The target is a bacterial cupin 2 barrel domain-containing protein.

Target sequence: MSNFQNLEQIVSSLRADESTKNDPIKRTFVFDGEHLTANIGVISDSGNALHTQYDHDELLVIIEGNVKFRVGDEVQDVQKGDLVFIPKATLHGPMLEEGQSFAALSVFAPHFDRAKQNIVWDRDIKKVG

Starting binder sequence: SKEAAIAENLAELRKIAEKYRKVPDPKGKKVYDLLMKLINAIEGGDIKKFTKKDFLQFLDIMTYFAKSGDPKLEALASDAVHVVMILLDLVL

Backbone model:
Amino acid sequence: MSNFQNLEQIVSSLRADESTKNDPIKRTFVFDGEHLTANIGVISDSGNALHTQYDHDELLVIIEGNVKFRVGDEVQDVQKGDLVFIPKATLHGPMLEEGQSFAALSVFAPHFDRAKQNIVWDRDIKKVG
Amino acid sequence: SKEAAIAENLAELRKIAEKYRKVPDPKGKKVYDLLMKLINAIEGGDIKKFTKKDFLQFLDIMTYFAKSGDPKLEALASDAVHVVMILLDLVL
Repeated sequence: MSNFQNLEQIVSSLRADESTKNDPIKRTFVFDGEHLTANIGVISDSGNALHTQYDHDELLVIIEGNVKFRVGDEVQDVQKGDLVFIPKATLHGPMLEEGQSFAALSVFAPHFDRAKQNIVWDRDIKKVG
Repeated sequence: SKEAAIAENLAELRKIAEKYRKVPDPKGKKVYDLLMKLINAIEGGDIKKFTKKDFLQFLDIMTYFAKSGDPKLEALASDAVHVVMILLDLVL
């Protein structure tokens, strides 16, 4: 993977990929360093997407679209150019209506071990409660 | 079988709980007690004895460990997802 990437080019490539055209979450990992991991996603999932990640802080940068977004007890509308900081172990996620999508860069620190998946989804909490 | 799956989940819960016997933070004992309450509720055939309040308290302690700044305590917070997955297996 190159150390140089273009956000708009990656988002355009994710949207153009016919093999994932019906996926509610389209994602690619753009950087995976010793101390951080970055991905870019195009998200249209209007289900309950609230979750907690216990191992990582996350910086979210909105590239495209707008979305109502929760971090802990805060809920705000965010749009292109907005930054969202999510401390580790904090319930968060997009609250999309049907037909909405947005694109974002996510940076995780420390680096994200994809095999380990230390994420608890609110939809799963609700299934057991 | 359903009985075999329950036995495997109980064995896994006991393995998880045993880690908390050696945790130097006082909240380690509380996690042990909560996990034993869950184990006893499953063995007694009434999982509702492990309440939503108990479960949320467990998750609050996992949050506390995740934010502690001590790498040994932070590593324990992965039990949040582990216990949720066991609970899902038992209700599905």

All structures and binding effects described here are computed, and none has been measured.

The first variant puts isoleucine in place of Phe55, in the binder's third helix, where the ring lies against the target's Ile125 and Val128. It ranks far higher than the starting design and becomes the template, the design on which further changes are made. Ile55 touches only Val128, while binder Val91 now reaches that residue too and binder Val81 gains a backbone hydrogen bond to target Asn118. A smaller side chain here probably lets the helices settle better against the target.

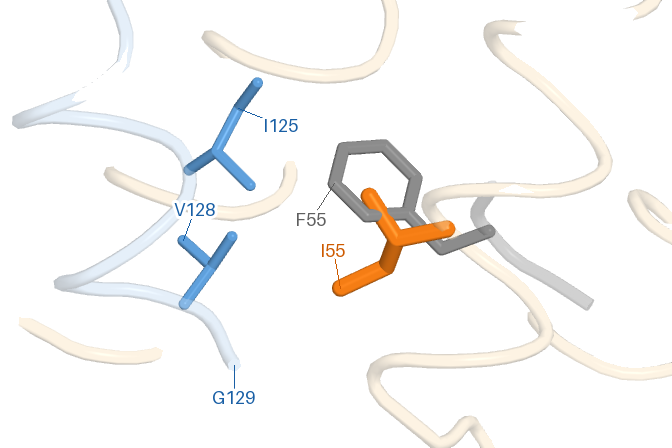
Isoleucine (orange) in place of Phe55 (gray), with target Ile125, Val128 and Gly129 in blue. Dashes in these pictures mark polar contacts in a single prediction; only those that persist from model to model count as bonds in the text.

Next comes alanine in place of Leu88, a fourth-helix residue resting against target Asp124, Lys127 and Val128. By the model, this variant is less likely to bind, so leucine stays. Alanine reaches only Asp124, and the binder's backbone bond from Val81 to target Asn118 disappears. Binder Val91 and Leu92 pick up target Lys127, but apparently cannot make up for the missing bulk.

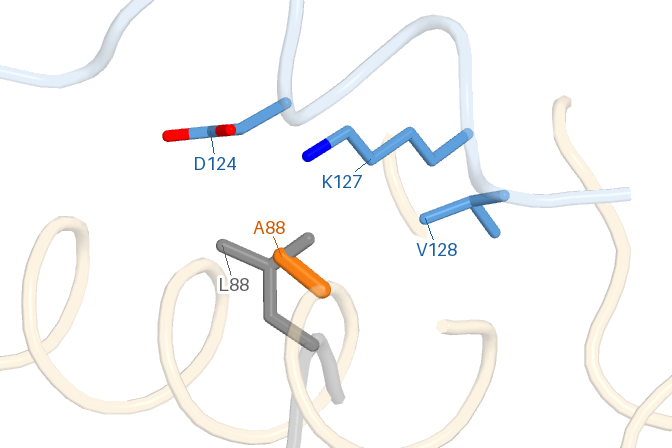
Alanine in place of Leu88, beside target Asp124, Lys127 and Val128.

Three changes arrive together: arginine in place of Lys2, arginine in place of Lys52 and leucine in place of Ile55. Lys2, in the first helix, has no lasting contact with the target. In the third helix, Lys52 touches target Gly129 and sits near the like charge of Lys126, while Ile55 meets Val128. The variant ranks higher, and all three changes pass into the template.

Arg52 lies along target Lys126 and hydrogen-bonds to the backbone of Lys126 and Val128, and Leu55 spans Ile125 and Val128. Arginine's guanidinium group is well suited to the carbonyls left exposed where a helix ends, as the target's does here. That is a plausible source of the gain, although this comparison cannot separate the changes.

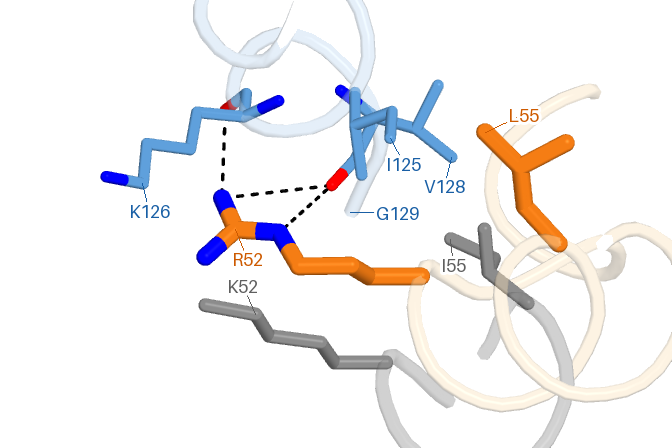
Arginine in place of Lys52 and leucine in place of Ile55, with target Ile125, Lys126, Val128 and Gly129.

The following variant has glutamate in place of Asp33, asparagine in place of Thr51 and phenylalanine in place of Leu55. Asp33, in the second helix, has no regular partner, the loop residue Thr51 grazes target Val128, and Leu55 contacts Ile125 and Val128. This combination ranks far lower than the template. Glu33 and Asn51 make no stable contact, and Phe55 keeps leucine's partners, but binder Arg52 loses its hold on target Lys126 and Val128. The ring may be disturbing the neighbouring arginine's fit.

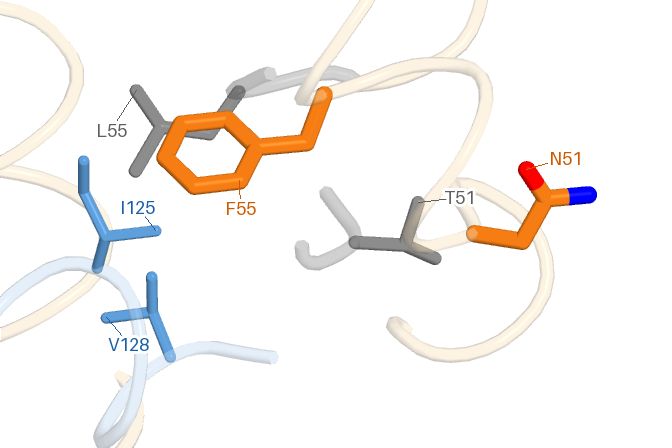
Phenylalanine in place of Leu55 and asparagine in place of Thr51, near target Ile125 and Val128.

Tyrosine in place of Arg52 is then combined with tyrosine in place of Thr63 and alanine in place of Asp79. In the template, Arg52 bonds to the target backbone, Thr63 in the third helix touches target Ala89, and Asp79 in the fourth forms a salt bridge with target Lys116. The model finds binding far less likely and cannot place the binder reliably. Lost polar contacts and added bulk could each contribute.

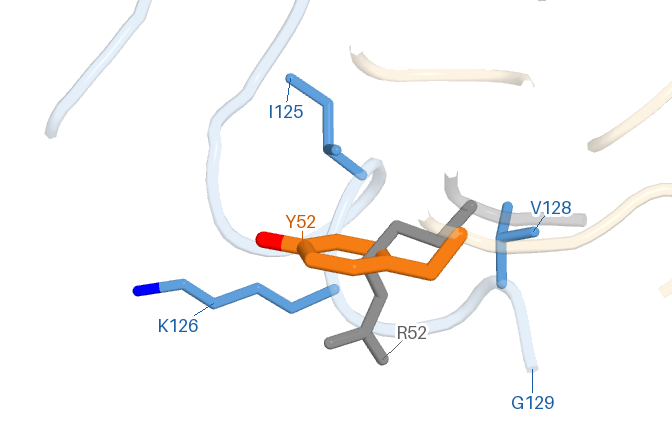
Tyrosine in place of Arg52, with target Ile125, Lys126, Val128 and Gly129.

Proline in place of Leu88 alters a residue that, in the present template, leans on target Val128. The variant ranks lower. Pro88 has no persistent contact with the target. As with alanine, short reach is a likely cause, and proline, lacking an amide hydrogen, may also unsettle the end of the fourth helix.

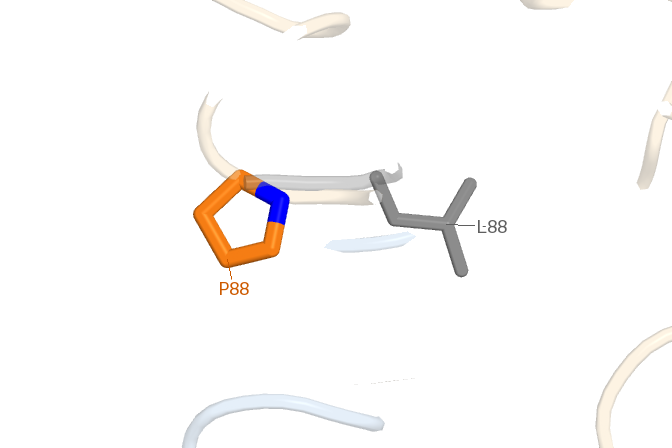
Proline in place of Leu88, with the old binder superimposed on the new pose and no target residue near enough to draw.

Along the fourth helix, the next variant carries histidine in place of Ser78, tyrosine in place of Val81 and tryptophan in place of His82. Ser78 hydrogen-bonds to the target's Asp55 and Asn118, Val81 sits against its Tyr54 and Asn118, and His82 touches its Lys116 and makes a backbone bond to Asn118. The result ranks far below the template. No dependable arrangement of the complex emerges, perhaps because this closely fitted stretch cannot take three larger rings at once.

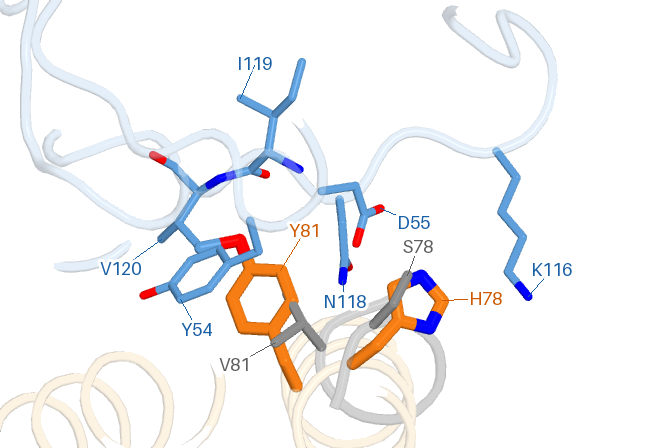
Tyrosine in place of Val81 and histidine in place of Ser78, among target residues including Tyr54, Asp55 and Asn118.

Another variant brings aspartate in place of Arg52, alanine in place of Leu55 and glutamine in place of Asp79. The original residues supply, respectively, the bonds to the target backbone, the nonpolar contact with its Ile125 and Val128, and the salt bridge to its Lys116. Binding is far less likely by the model, and the binder's position is uncertain. Changing several kinds of interaction together probably leaves too little to hold it.

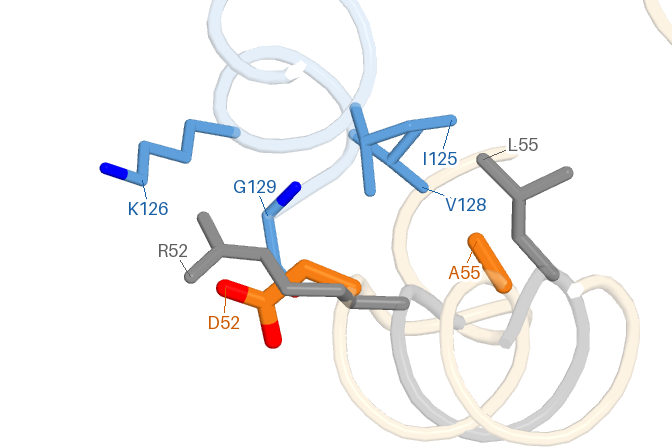
Aspartate in place of Arg52 and alanine in place of Leu55, with target Ile125, Lys126, Val128 and Gly129.

Methionine in place of Leu55 comes with leucine in place of Ala66 and arginine in place of His82. Leu55 covers target Ile125 and Val128, Ala66 in the third helix makes a backbone hydrogen bond to target Lys88, and His82 meets target Lys116 and Asn118. This set ranks far lower, with no trustworthy geometry to inspect. Leucine might crowd the target loop, and arginine might be repelled by Lys116, but both ideas are conjecture.

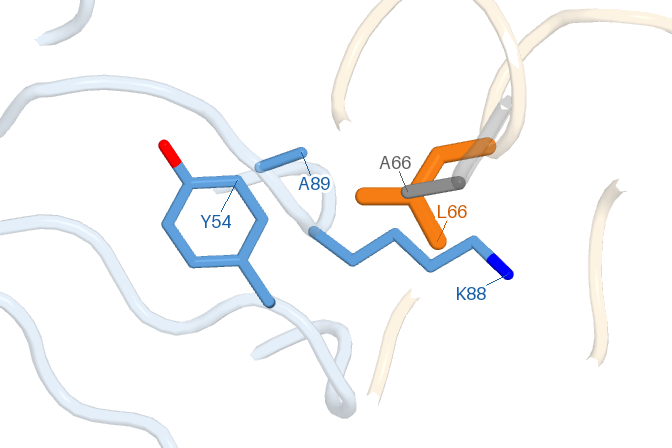
Leucine in place of Ala66, overlaid on the template's pose beside target Tyr54, Lys88 and Ala89.

The binder next takes tyrosine in place of Phe50, alanine in place of Arg52 and valine in place of Ala66. Phe50, in a loop, only brushes target Val128, whereas Arg52 bonds to the backbone of Lys126 and Val128, and Ala66 to Lys88. By the model, the variant is far less likely to bind. Tyr50 remains marginal, and Val66 keeps the backbone bond while nestling against target Tyr54, Lys88 and Ala89. Ala52 manages only a main-chain bond with target Gly129. Losing arginine may outweigh the added packing, or valine may itself fit too tightly.

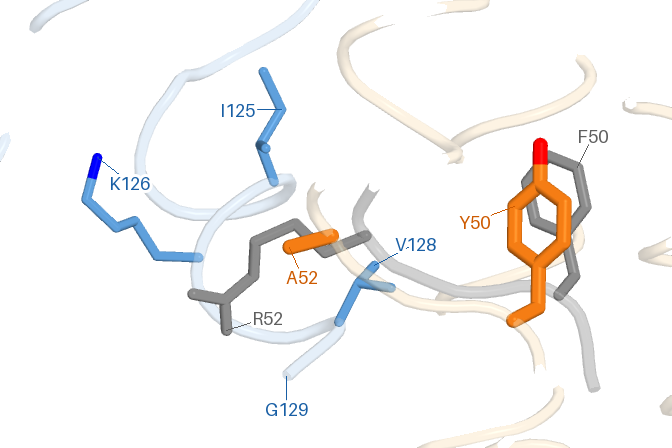
Alanine in place of Arg52 and tyrosine in place of Phe50, near target Ile125, Lys126, Val128 and Gly129.

Valine in place of Ala66 appears again, now with aspartate in place of both Lys67 and His82. Ala66 bonds to target Lys88, its neighbour Lys67 touches target Ala89 and hydrogen-bonds to Thr90, and His82 engages target Lys116 and Asn118. The variant ranks far lower and finds no well-defined position on the target. Short, acidic side chains probably substitute poorly for lysine and histidine here, though valine could share the blame.

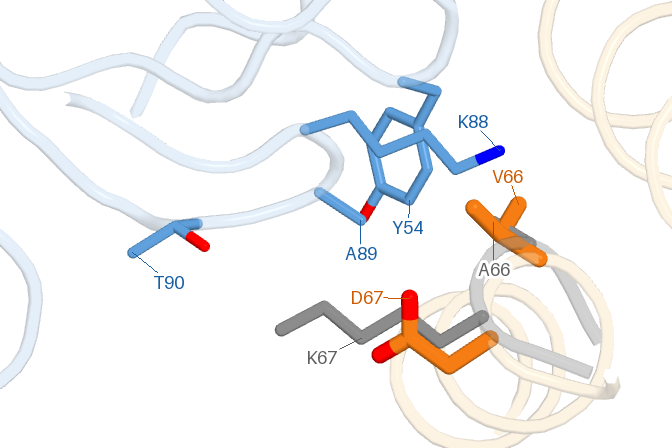
Valine in place of Ala66 and aspartate in place of Lys67, overlaid on the template's pose with target Tyr54, Lys88, Ala89 and Thr90.

Methionine in place of Leu88 changes the fourth helix's contact with target Val128. The ranking is essentially unchanged, and the template keeps leucine. Met88 lies against target Asp124 and Lys127 instead, while binder Val81 and Met85 gain contact with target Gln117. Taken with alanine and proline, this suggests that the position needs a long nonpolar side chain but allows some freedom of shape.

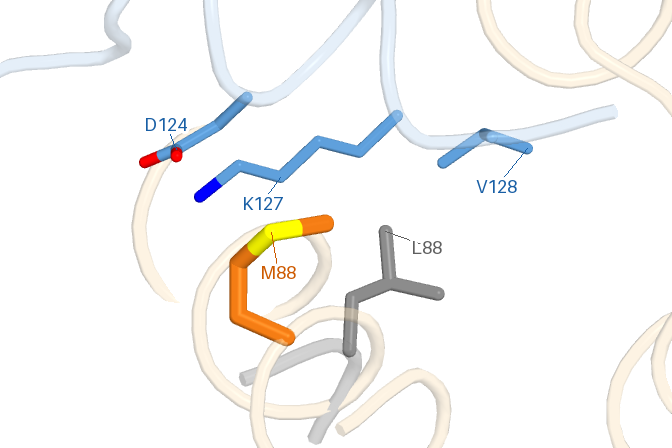
Methionine in place of Leu88, beside target Asp124, Lys127 and Val128.

Three leucines are then exchanged, with methionine in place of Leu56, phenylalanine in place of Leu59 and methionine in place of Leu92. From the third helix, Leu56 touches target Ile125 and Leu59 bridges Val120 and Ile125, while the terminal Leu92 meets target Val128. The model rates binding far less likely. Phe59 keeps the same partners, but Met56 only skims Ile125 and Met92 loses steady contact. Binder Arg52 also gives up its hydrogen bonds and is left near the positive charge of target Lys126, which suggests that altered packing spreads to the polar contacts nearby.

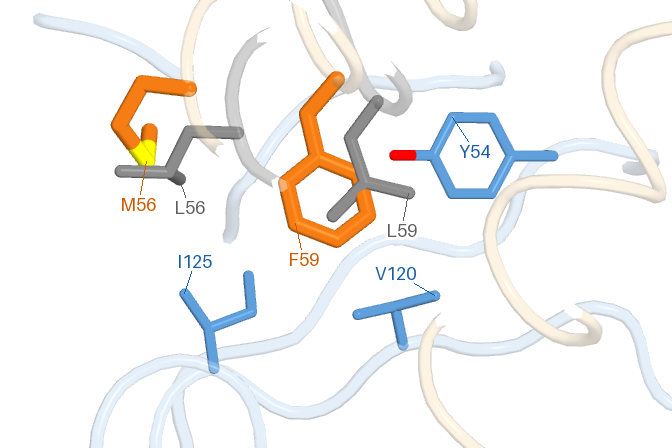
Phenylalanine in place of Leu59 and methionine in place of Leu56, with target Tyr54, Val120 and Ile125.

Leucine in place of Val81 lengthens a side chain that rests on target Tyr54 and Asn118. This variant ranks about level with the template, which retains valine. Leu81 keeps those partners and also reaches target Val120. There seems to be room for an extra carbon, but no clear reward for it.

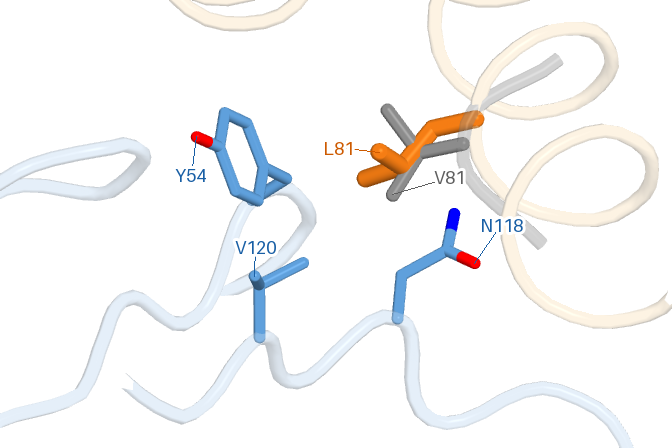
Leucine in place of Val81, with target Tyr54, Asn118 and Val120.

With asparagine in place of Arg52, the only change is to the residue that bonds to the backbone of target Lys126 and Val128. Binding becomes less likely, by the model. Asn52 merely touches target Gly129, and binder Leu55 loses Ile125 and Val128, although binder Val91 gains the latter. Asparagine can donate hydrogen bonds but is probably too short to make these, and the packing of Leu55 may depend on them.

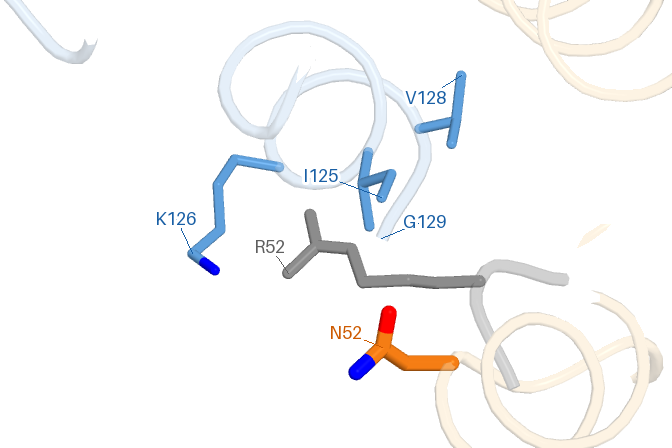
Asparagine in place of Arg52, near target Ile125, Lys126, Val128 and Gly129.

Isoleucine in place of Phe50 is joined by leucine in place of Lys67 and phenylalanine in place of Val81. Phe50 has a glancing contact with target Val128, Lys67 engages target Ala89 and Thr90, and Val81 lies on target Tyr54 and Asn118. The variant ranks far lower, and how it would dock is unresolved. Leucine cannot supply lysine's side-chain hydrogen bond, and a ring at position 81 may exceed the available room, as the earlier tyrosine may have.

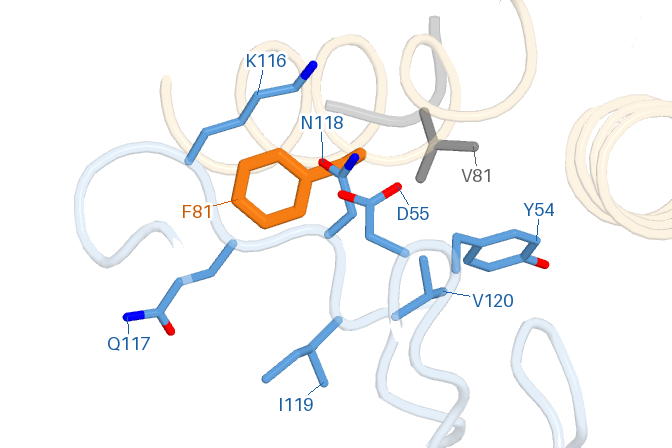
Phenylalanine in place of Val81, overlaid on the template's pose among target residues including Tyr54, Asn118 and Val120.

Phenylalanine in place of Leu55 is now made alone, at the contact with target Ile125 and Val128. By the model, it leaves the design far less likely to bind. The ring touches the same residues, but binder Arg52 lets go of target Lys126 and Val128 and bonds to the backbone of Ile125 instead. This change alone is therefore enough to disrupt the arginine's contacts, probably because the ring shifts how the helix sits.

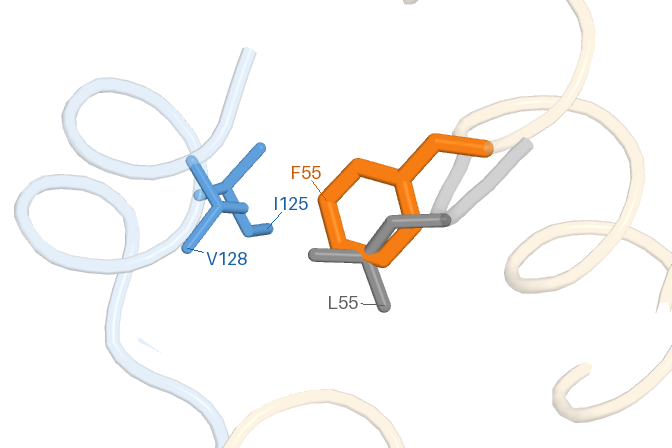
Phenylalanine in place of Leu55, against target Ile125 and Val128.

A further variant has glycine in place of Leu56, arginine in place of Lys67 and isoleucine in place of Leu92. The leucines touch target Ile125 and Val128, respectively, and the lysine contacts target Ala89 and Thr90. It ranks lower than the template. Arg67 preserves lysine's contacts and adds a hydrogen bond to the backbone of Ala89, but neither Gly56 nor Ile92 holds on to the target. The lost packing, perhaps with glycine's loosening of the helix, seems to outweigh that addition.

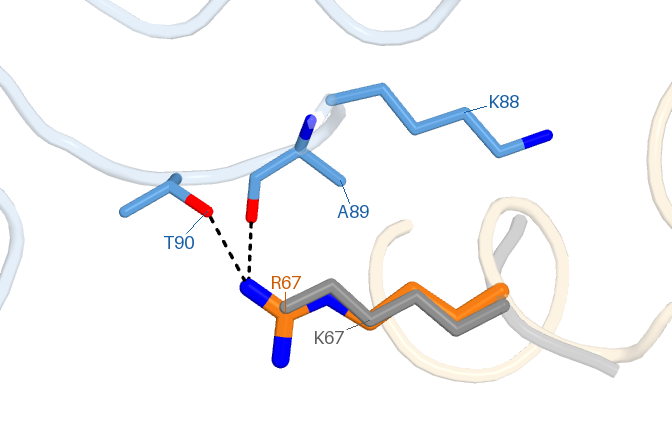
Arginine in place of Lys67, beside target Lys88, Ala89 and Thr90.

Methionine in place of Arg52 is combined with glycine in place of Leu55 and alanine in place of Ser78. Arg52 and Leu55 hold the target's stretch from Ile125 to Val128, and Ser78 bonds to the target's Asp55 and Asn118. This variant ranks far lower, with no convincing placement of the binder. Removing side-chain hydrogen bonds from both helices, along with leucine's packing, is a likely explanation.

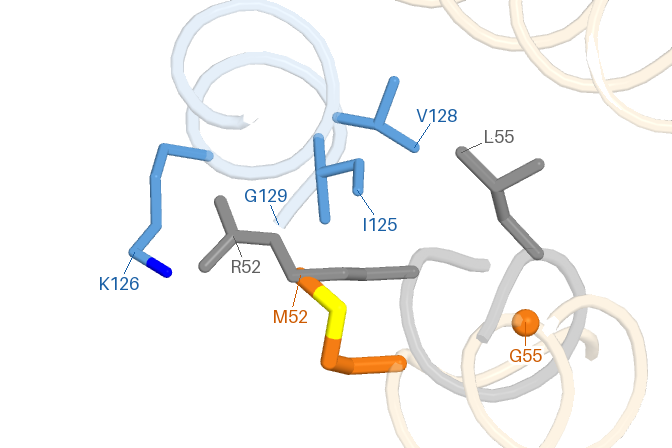
Methionine in place of Arg52 and glycine in place of Leu55, with target Ile125, Lys126, Val128 and Gly129.

The best design overall is the template with arginine in place of Lys2, arginine in place of Lys52 and leucine in place of Phe55. It ranks far higher than the start, and its interface is predicted with confidence.

Final binder sequence: SREAAIAENLAELRKIAEKYRKVPDPKGKKVYDLLMKLINAIEGGDIKKFTRKDLLQFLDIMTYFAKSGDPKLEALASDAVHVVMILLDLVL

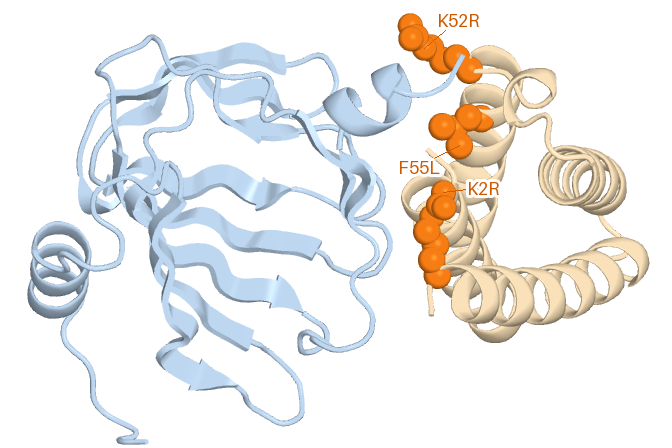
The final complex, with the target pale blue, the binder pale orange and the side chains that differ from the start as orange spheres.

The predictions favor a binder that meets the target's Val120, Ile125 and Val128 with nonpolar, non-aromatic side chains: Leu55, Leu56 and Leu59 on the third helix, Met85 and Leu88 on the fourth, and Leu92 at the tail. Beside them, Arg52 supplies a long hydrogen-bond donor for the target backbone. Single changes give the firmest guidance: arginine over asparagine at 52, leucine or isoleucine over phenylalanine at 55, leucine or methionine at 88, and valine or leucine at 81, facing target Tyr54 and Asn118.

The rest of the modelled interface is largely polar. Binder Thr63, Ala66 and Lys67 meet the target loop from Lys88 to Thr90, binder Glu74 and Asp79 pair with target Lys88 and Lys116, and binder Ser78 and His82 bond to target Asn118. Keeping 66 and 78 small, 67 long and basic, and 74 and 79 acidic fits the predictions, though that rests on combined changes or on contacts alone. What the predictions disfavor is phenylalanine at 55, alanine or proline at 88, changes that dislodge Arg52 and, less certainly, aromatic rings at 81.